Target, a nuclear transport factor 2 family protein from a Betaproteobacteria bacterium: MTGEATMNEVLLAERALYRAMIDKDFAALERILAPDLVYAHSTAVAETKQEYLAGVAAGLYDYESIVSHDVRVRVHAPVALIDGVCDMRVGAKEQPKDLIHLLFVLVWVNVDGAWRLEHRHAIRIKAE

Starting binder, a nanobody: QVKLEESGGGSVQAGGSLRLSCAASGHIDSDYAWGWFRQVPGKEREGVARISRSDGSTWYADSVRDRFTISQDNAKNTVYLQMNSLKLEDTAIYYCTLGEVGDGPILEEEIVWGQGTQVTVSS

The site spans target strands, including H41, V45, M88, D98, R120 and R124, and loops, including S42, T43, Y61 and P96. The binder meets it with its three variable loops, CDR1, CDR2 and CDR3. Numbering is sequential along each chain, not an antibody scheme.

All structures and binding effects here are computed, and none is measured. Each variant changes the current lead, initially the starting binder, and is discarded unless it becomes the new lead.

What happens with S to K at position 54, S to I at 57 and D to S at 103?

Result: Predicted affinity decreases sharply, and no reliable binding arrangement emerges. The two CDR2 serines only graze the target, whereas binder D103 in CDR3 hydrogen-bonds to target H41 and S42 and forms a salt bridge with R120. Its loss is a plausible cause, but the changes are not separated.

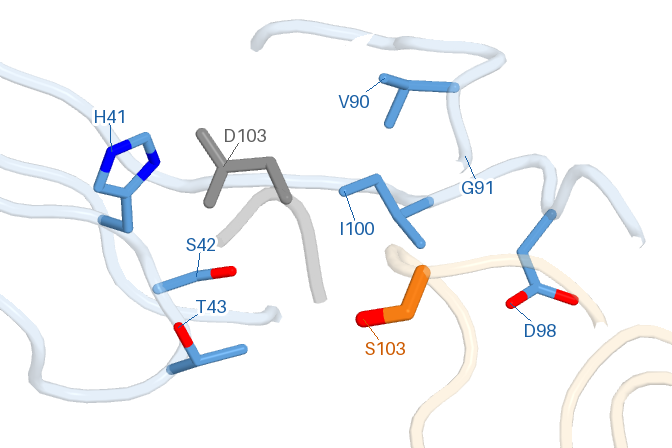
D to S at 103, overlaid on the earlier pose near target H41, S42 and T43, with the old side chain gray, the new orange and target residues blue. In every panel, a dashed line is a polar contact in that particular model; the text counts only contacts that most of the models share.

How does the binder fare with S to Y at position 30, D to F at 31 and G to S at 102?

Result: The combination is predicted to be harmful, and its placement is uncertain. In the current lead's CDR1, S30 and D31 hydrogen-bond to target A127 and R124, while binder G102 lies close to target S42 and T43. Larger side chains may not fit, though no single change can be blamed.

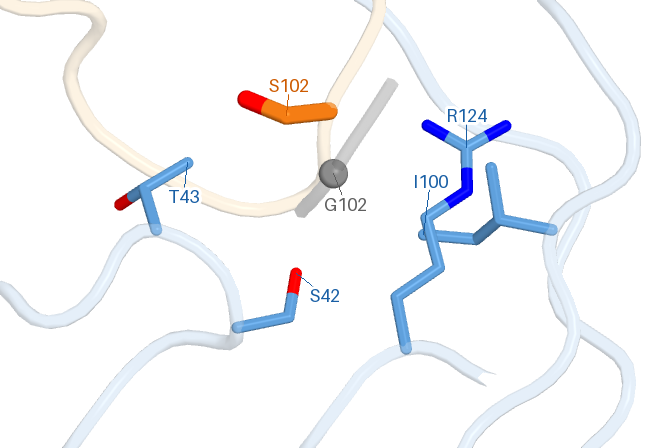
G to S at 102, with target S42, T43 and R124.

What does S to N at position 52 do?

Result: Predicted affinity increases, and this variant becomes the current lead. The CDR2 serine has no lasting target contact, and the longer asparagine just reaches target L99 and R124. Such light contact does not clearly explain the gain.

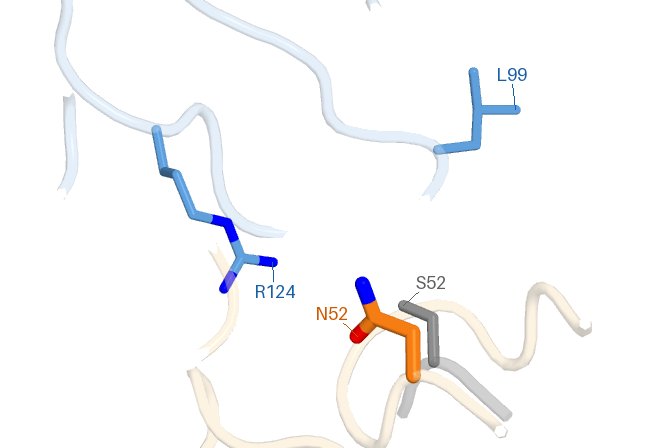
S to N at 52, with target L99 and R124.

What follows from P to Y at position 105?

Result: This change is predicted to be harmful. The CDR3 proline rests against target H41, V45 and Y61, and tyrosine keeps only V45 and Y61. Binder D29 gains a salt bridge to target K126, but binder R50 stops packing against target D98. Proline's compact, rigid ring probably fits better.

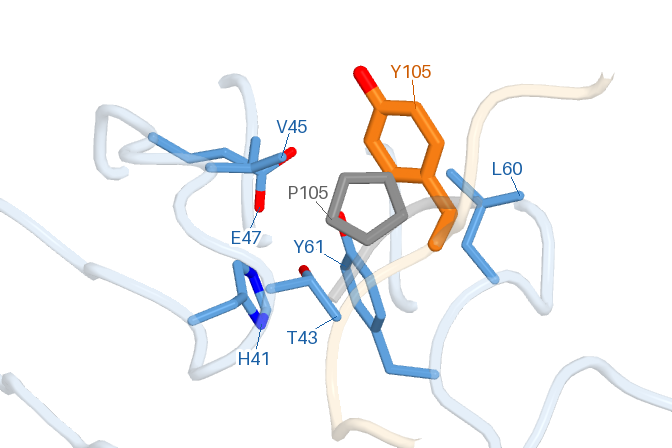
P to Y at 105, with target H41, V45 and Y61.

What is the effect of D to F at position 103?

Result: Predicted affinity decreases greatly, with no dependable model of the complex. Phenylalanine's side chain can reproduce neither the aspartate's hydrogen bonding to target S42 nor its pairing with R120.

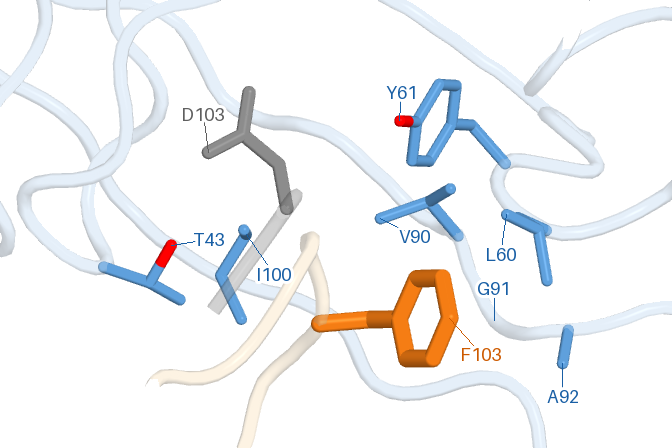
D to F at 103, with target T43, Y61 and V90.

How about G to D at position 104?

Result: The change is predicted to be harmful. Aspartate presses against target H41 and T43, which glycine only brushes. However, neighbouring binder P105 leaves target H41 and V45 for L60, and binder W59 loses target Q95. A side chain here seems to displace CDR3.

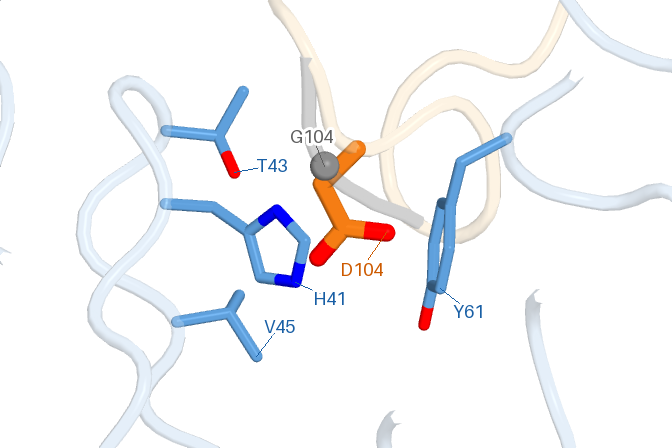
G to D at 104, with target H41, T43 and V45.

What comes of T to E at position 58, E to Q at 100 and G to S at 104?

Result: Predicted affinity decreases. Position 58 loses a faint contact with target R89, position 100 stays against target T43, and the new serine packs against target H41 and hydrogen-bonds to T43. Binder P105 and W59 lose the same contacts as in the previous variant, which suggests, without isolating it, that replacing glycine is again costly.

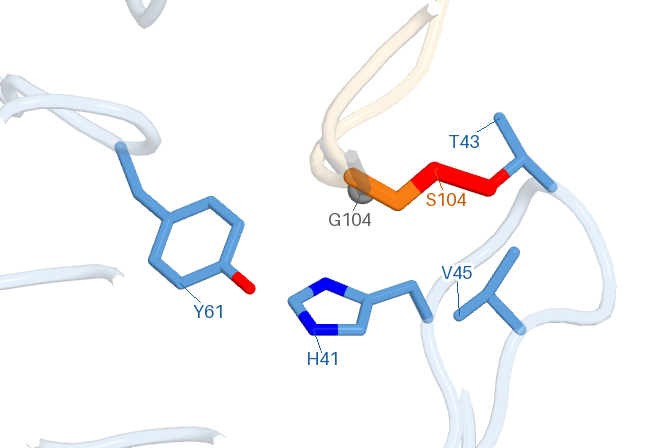
G to S at 104, with target H41, T43 and V45.

How does CDR2 respond to R to E at position 50, S to D at 54 and S to G at 57?

Result: Together these are predicted to be harmful. Binder R50 forms a salt bridge with target D98, whereas glutamate puts like charges side by side. Position 54 also loses the hydrogen bond it makes to target R124 in the current lead, and position 57 no longer brushes target L99. Repulsion may be only part of the cost.

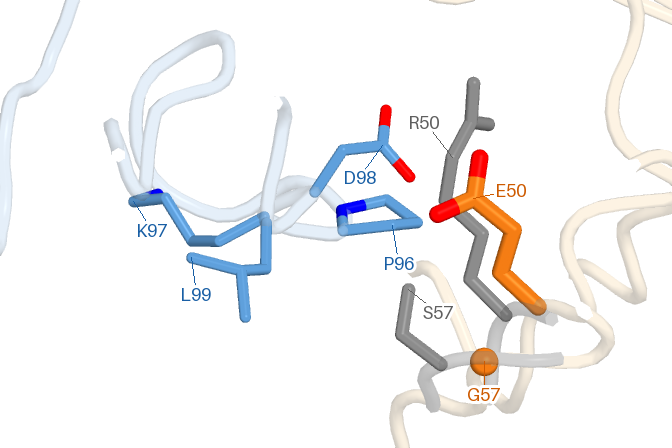
R to E at 50 and S to G at 57, with target P96, D98 and L99.

What does D to N at position 103 do?

Result: Predicted affinity decreases steeply, and the binder cannot be placed reliably. Asparagine is nearly the same shape as aspartate but neutral, so the charge facing target R120 appears important.

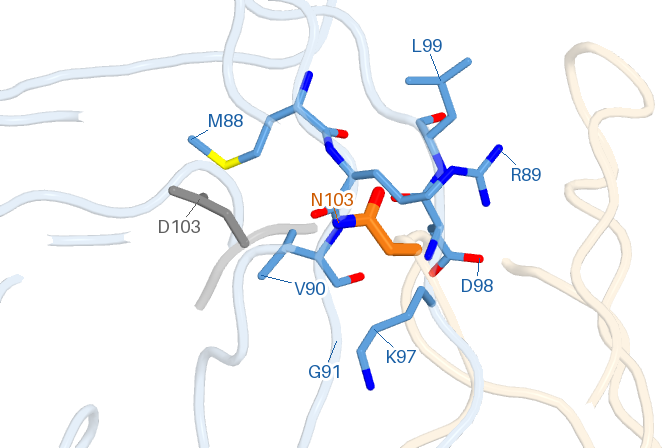
D to N at 103, overlaid on the earlier pose near target M88, R89 and V90.

What happens with R to G at position 50?

Result: This is predicted to be harmful. Glycine loses the salt bridge to target D98 and most contact with P96, although binder P105 gains a backbone hydrogen bond to target T43. No repulsion is introduced, so the arginine itself seems to contribute.

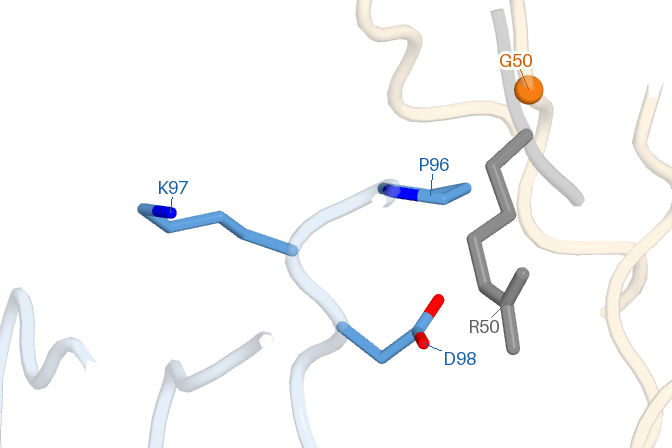
R to G at 50, with target P96 and D98.

How does D to M at position 103 fare?

Result: It is predicted to be very harmful, leaving the binding geometry unresolved. Methionine is flexible and might suit target M88, but it offers no comparable polar partner for target S42 or R120.

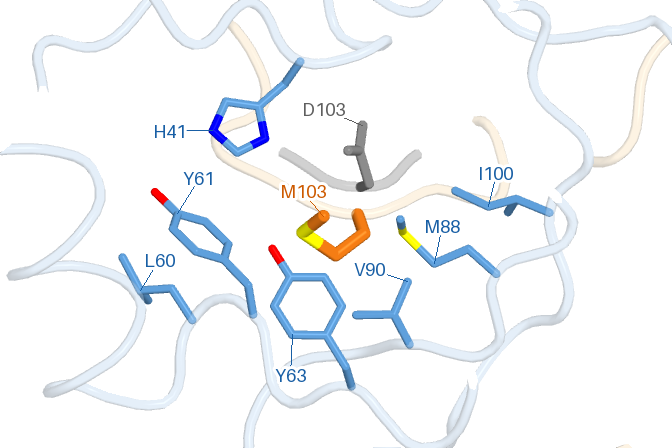
D to M at 103, with target H41, Y61 and M88.

What follows from V to E at position 101?

Result: A large decrease in affinity is predicted, with no trustworthy arrangement of the complex. The CDR3 valine packs against target D98 and R124. Glutamate could in principle pair with R124, but crowding a negative charge against D98 may outweigh that.

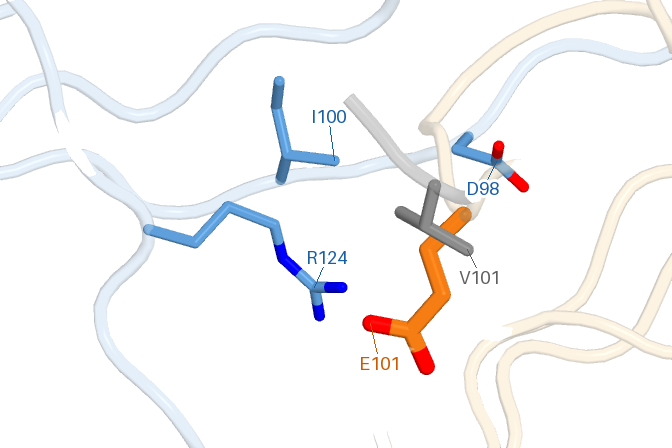
V to E at 101, overlaid on the earlier pose near target D98, I100 and R124.

What is the effect of D to I at position 55?

Result: Predicted affinity decreases. The CDR2 aspartate lightly touches target L99, H101 and A127, while isoleucine holds no lasting contact. Binder P105 gains a backbone hydrogen bond to target T43, but binder R50 stops packing against target P96 and D98, so the cost may be indirect.

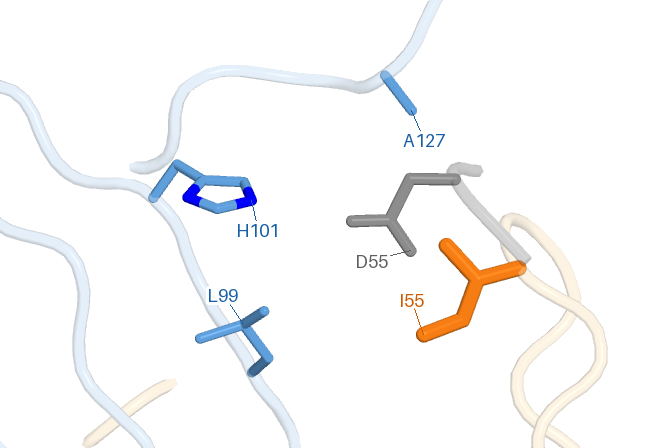
D to I at 55, with target L99, H101 and A127.

What comes of T to S at position 58, G to K at 102 and D to L at 103?

Result: The set is predicted to be strongly harmful, and no convincing placement is found. Binder T58 and G102 have only glancing contacts to lose, though lysine adds bulk. Removing the aspartate that faces target R120 could suffice, judging by the single changes at 103.

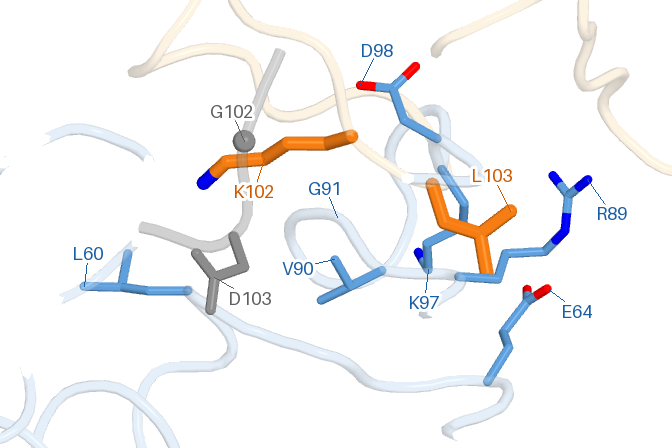
D to L at 103 and G to K at 102, overlaid on the earlier pose near target R89, V90 and D98.

How about R to W at position 50?

Result: Predicted affinity decreases. Despite its size, tryptophan only skims target P96 and cannot form a salt bridge with D98. As with glycine, binder P105 gains a backbone hydrogen bond to target T43. Bulk apparently does not replace positive charge.

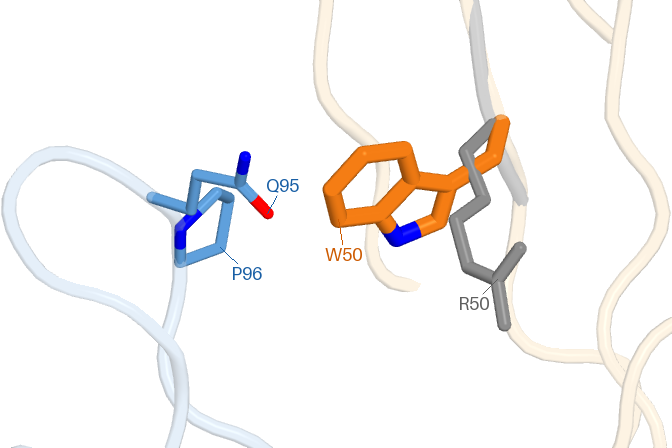
R to W at 50, with the old binder overlaid on the new pose near target Q95 and P96.

What happens with S to R at position 54, D to E at 55 and V to L at 101?

Result: The combination is predicted to be helpful and becomes the current lead. The longer E55 forms a salt bridge with target R89 and hydrogen-bonds to the backbone of target L99. Position 54 gives up its hydrogen bond to target R124, and binder L101 packs against target D98 but not R124.

The whole binder also shifts. Its N52 hydrogen-bonds to target D98, its D29 and E100 engage target R124, and its R50 loses packing against target P96 and D98. The extra reach at 55 may help, but the credit cannot be divided.

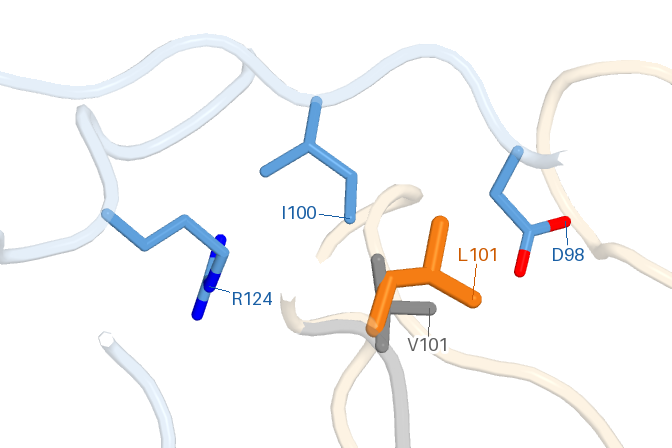
V to L at 101, with target D98, I100 and R124.

What does G to Y at position 99 do?

Result: Predicted affinity increases, making this variant the current lead. Neither residue keeps a target contact from this CDR3 position. Binder D103 gains packing against target L102, while binder D29 and D31 lose salt bridges to target R124. Tyrosine may steady the loop, but the contacts leave the gain unexplained.

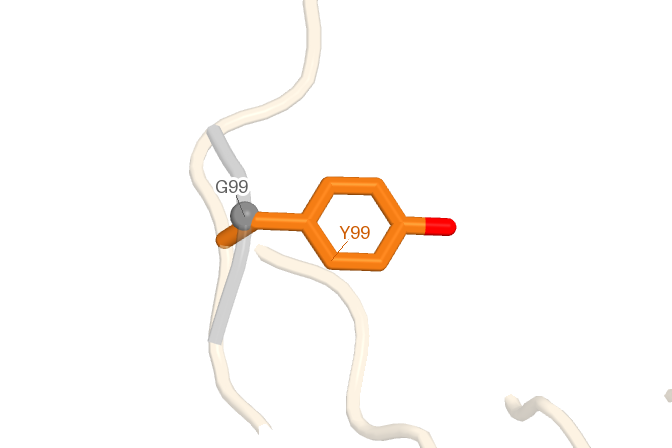
G to Y at 99, with no target residue near enough to draw.

In this background, how does D to N at position 103 fare?

Result: It is predicted to be very harmful. Asparagine keeps a backbone hydrogen bond to target H41, but loses target S42, R120, M88 and L102, turning instead toward L60, Y61 and V90. Binder D29 and D31 regain their salt bridges to target R124, apparently without compensating. The charge again seems to hold this residue in place.

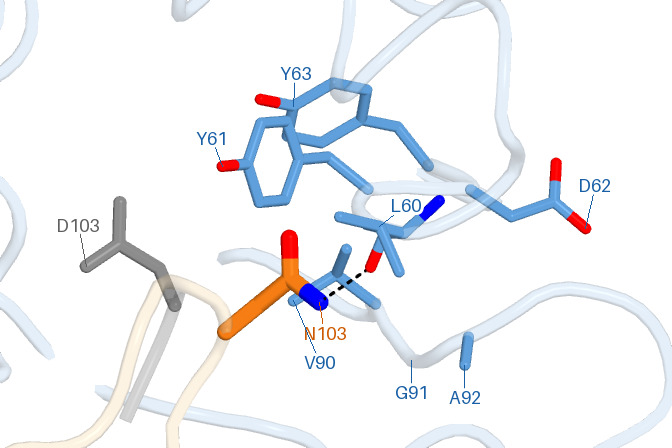
D to N at 103, with target L60, Y61 and V90.

The best design carries N52, R54, E55, Y99 and L101. It has a confidently modelled interface and far higher predicted affinity than the starting binder.

Final binder: QVKLEESGGGSVQAGGSLRLSCAASGHIDSDYAWGWFRQVPGKEREGVARINRREGSTWYADSVRDRFTISQDNAKNTVYLQMNSLKLEDTAIYYCTLYELGDGPILEEEIVWGQGTQVTVSS

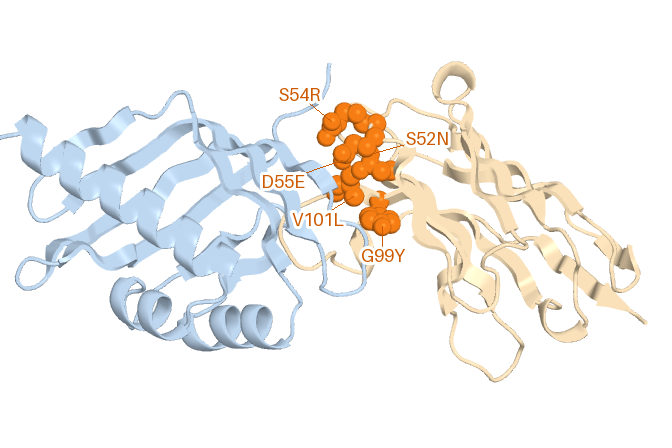
The final complex, with the target pale blue, the binder pale orange and the changed side chains as orange spheres.

The predictions favor, above all, aspartate at binder position 103, hydrogen-bonded to target S42 and paired with R120. Every replacement tried, even asparagine, comes with a large predicted loss. Next to it they favor glycine at 104 and proline at 105, which keep CDR3 against target H41, V45 and Y61.

Around target D98, they favor positively charged arginine at binder 50, a hydrogen-bonding asparagine at 52 and a nonpolar valine or leucine at 101. Glutamate at binder 55 reaches target R89, and binder R54 joins it in hydrogen-bonding to the backbone of target L99, though both are tested only alongside leucine at 101. In the final model, binder W59 rests on target P96 and binder E100 pairs with target R124. Tyrosine at binder 99 is favored without direct contact.

The changes to avoid, by these predictions, are removing the charge at 103 or 50, placing an acid at 101 or isoleucine at 55, and adding bulk at 104 or 105.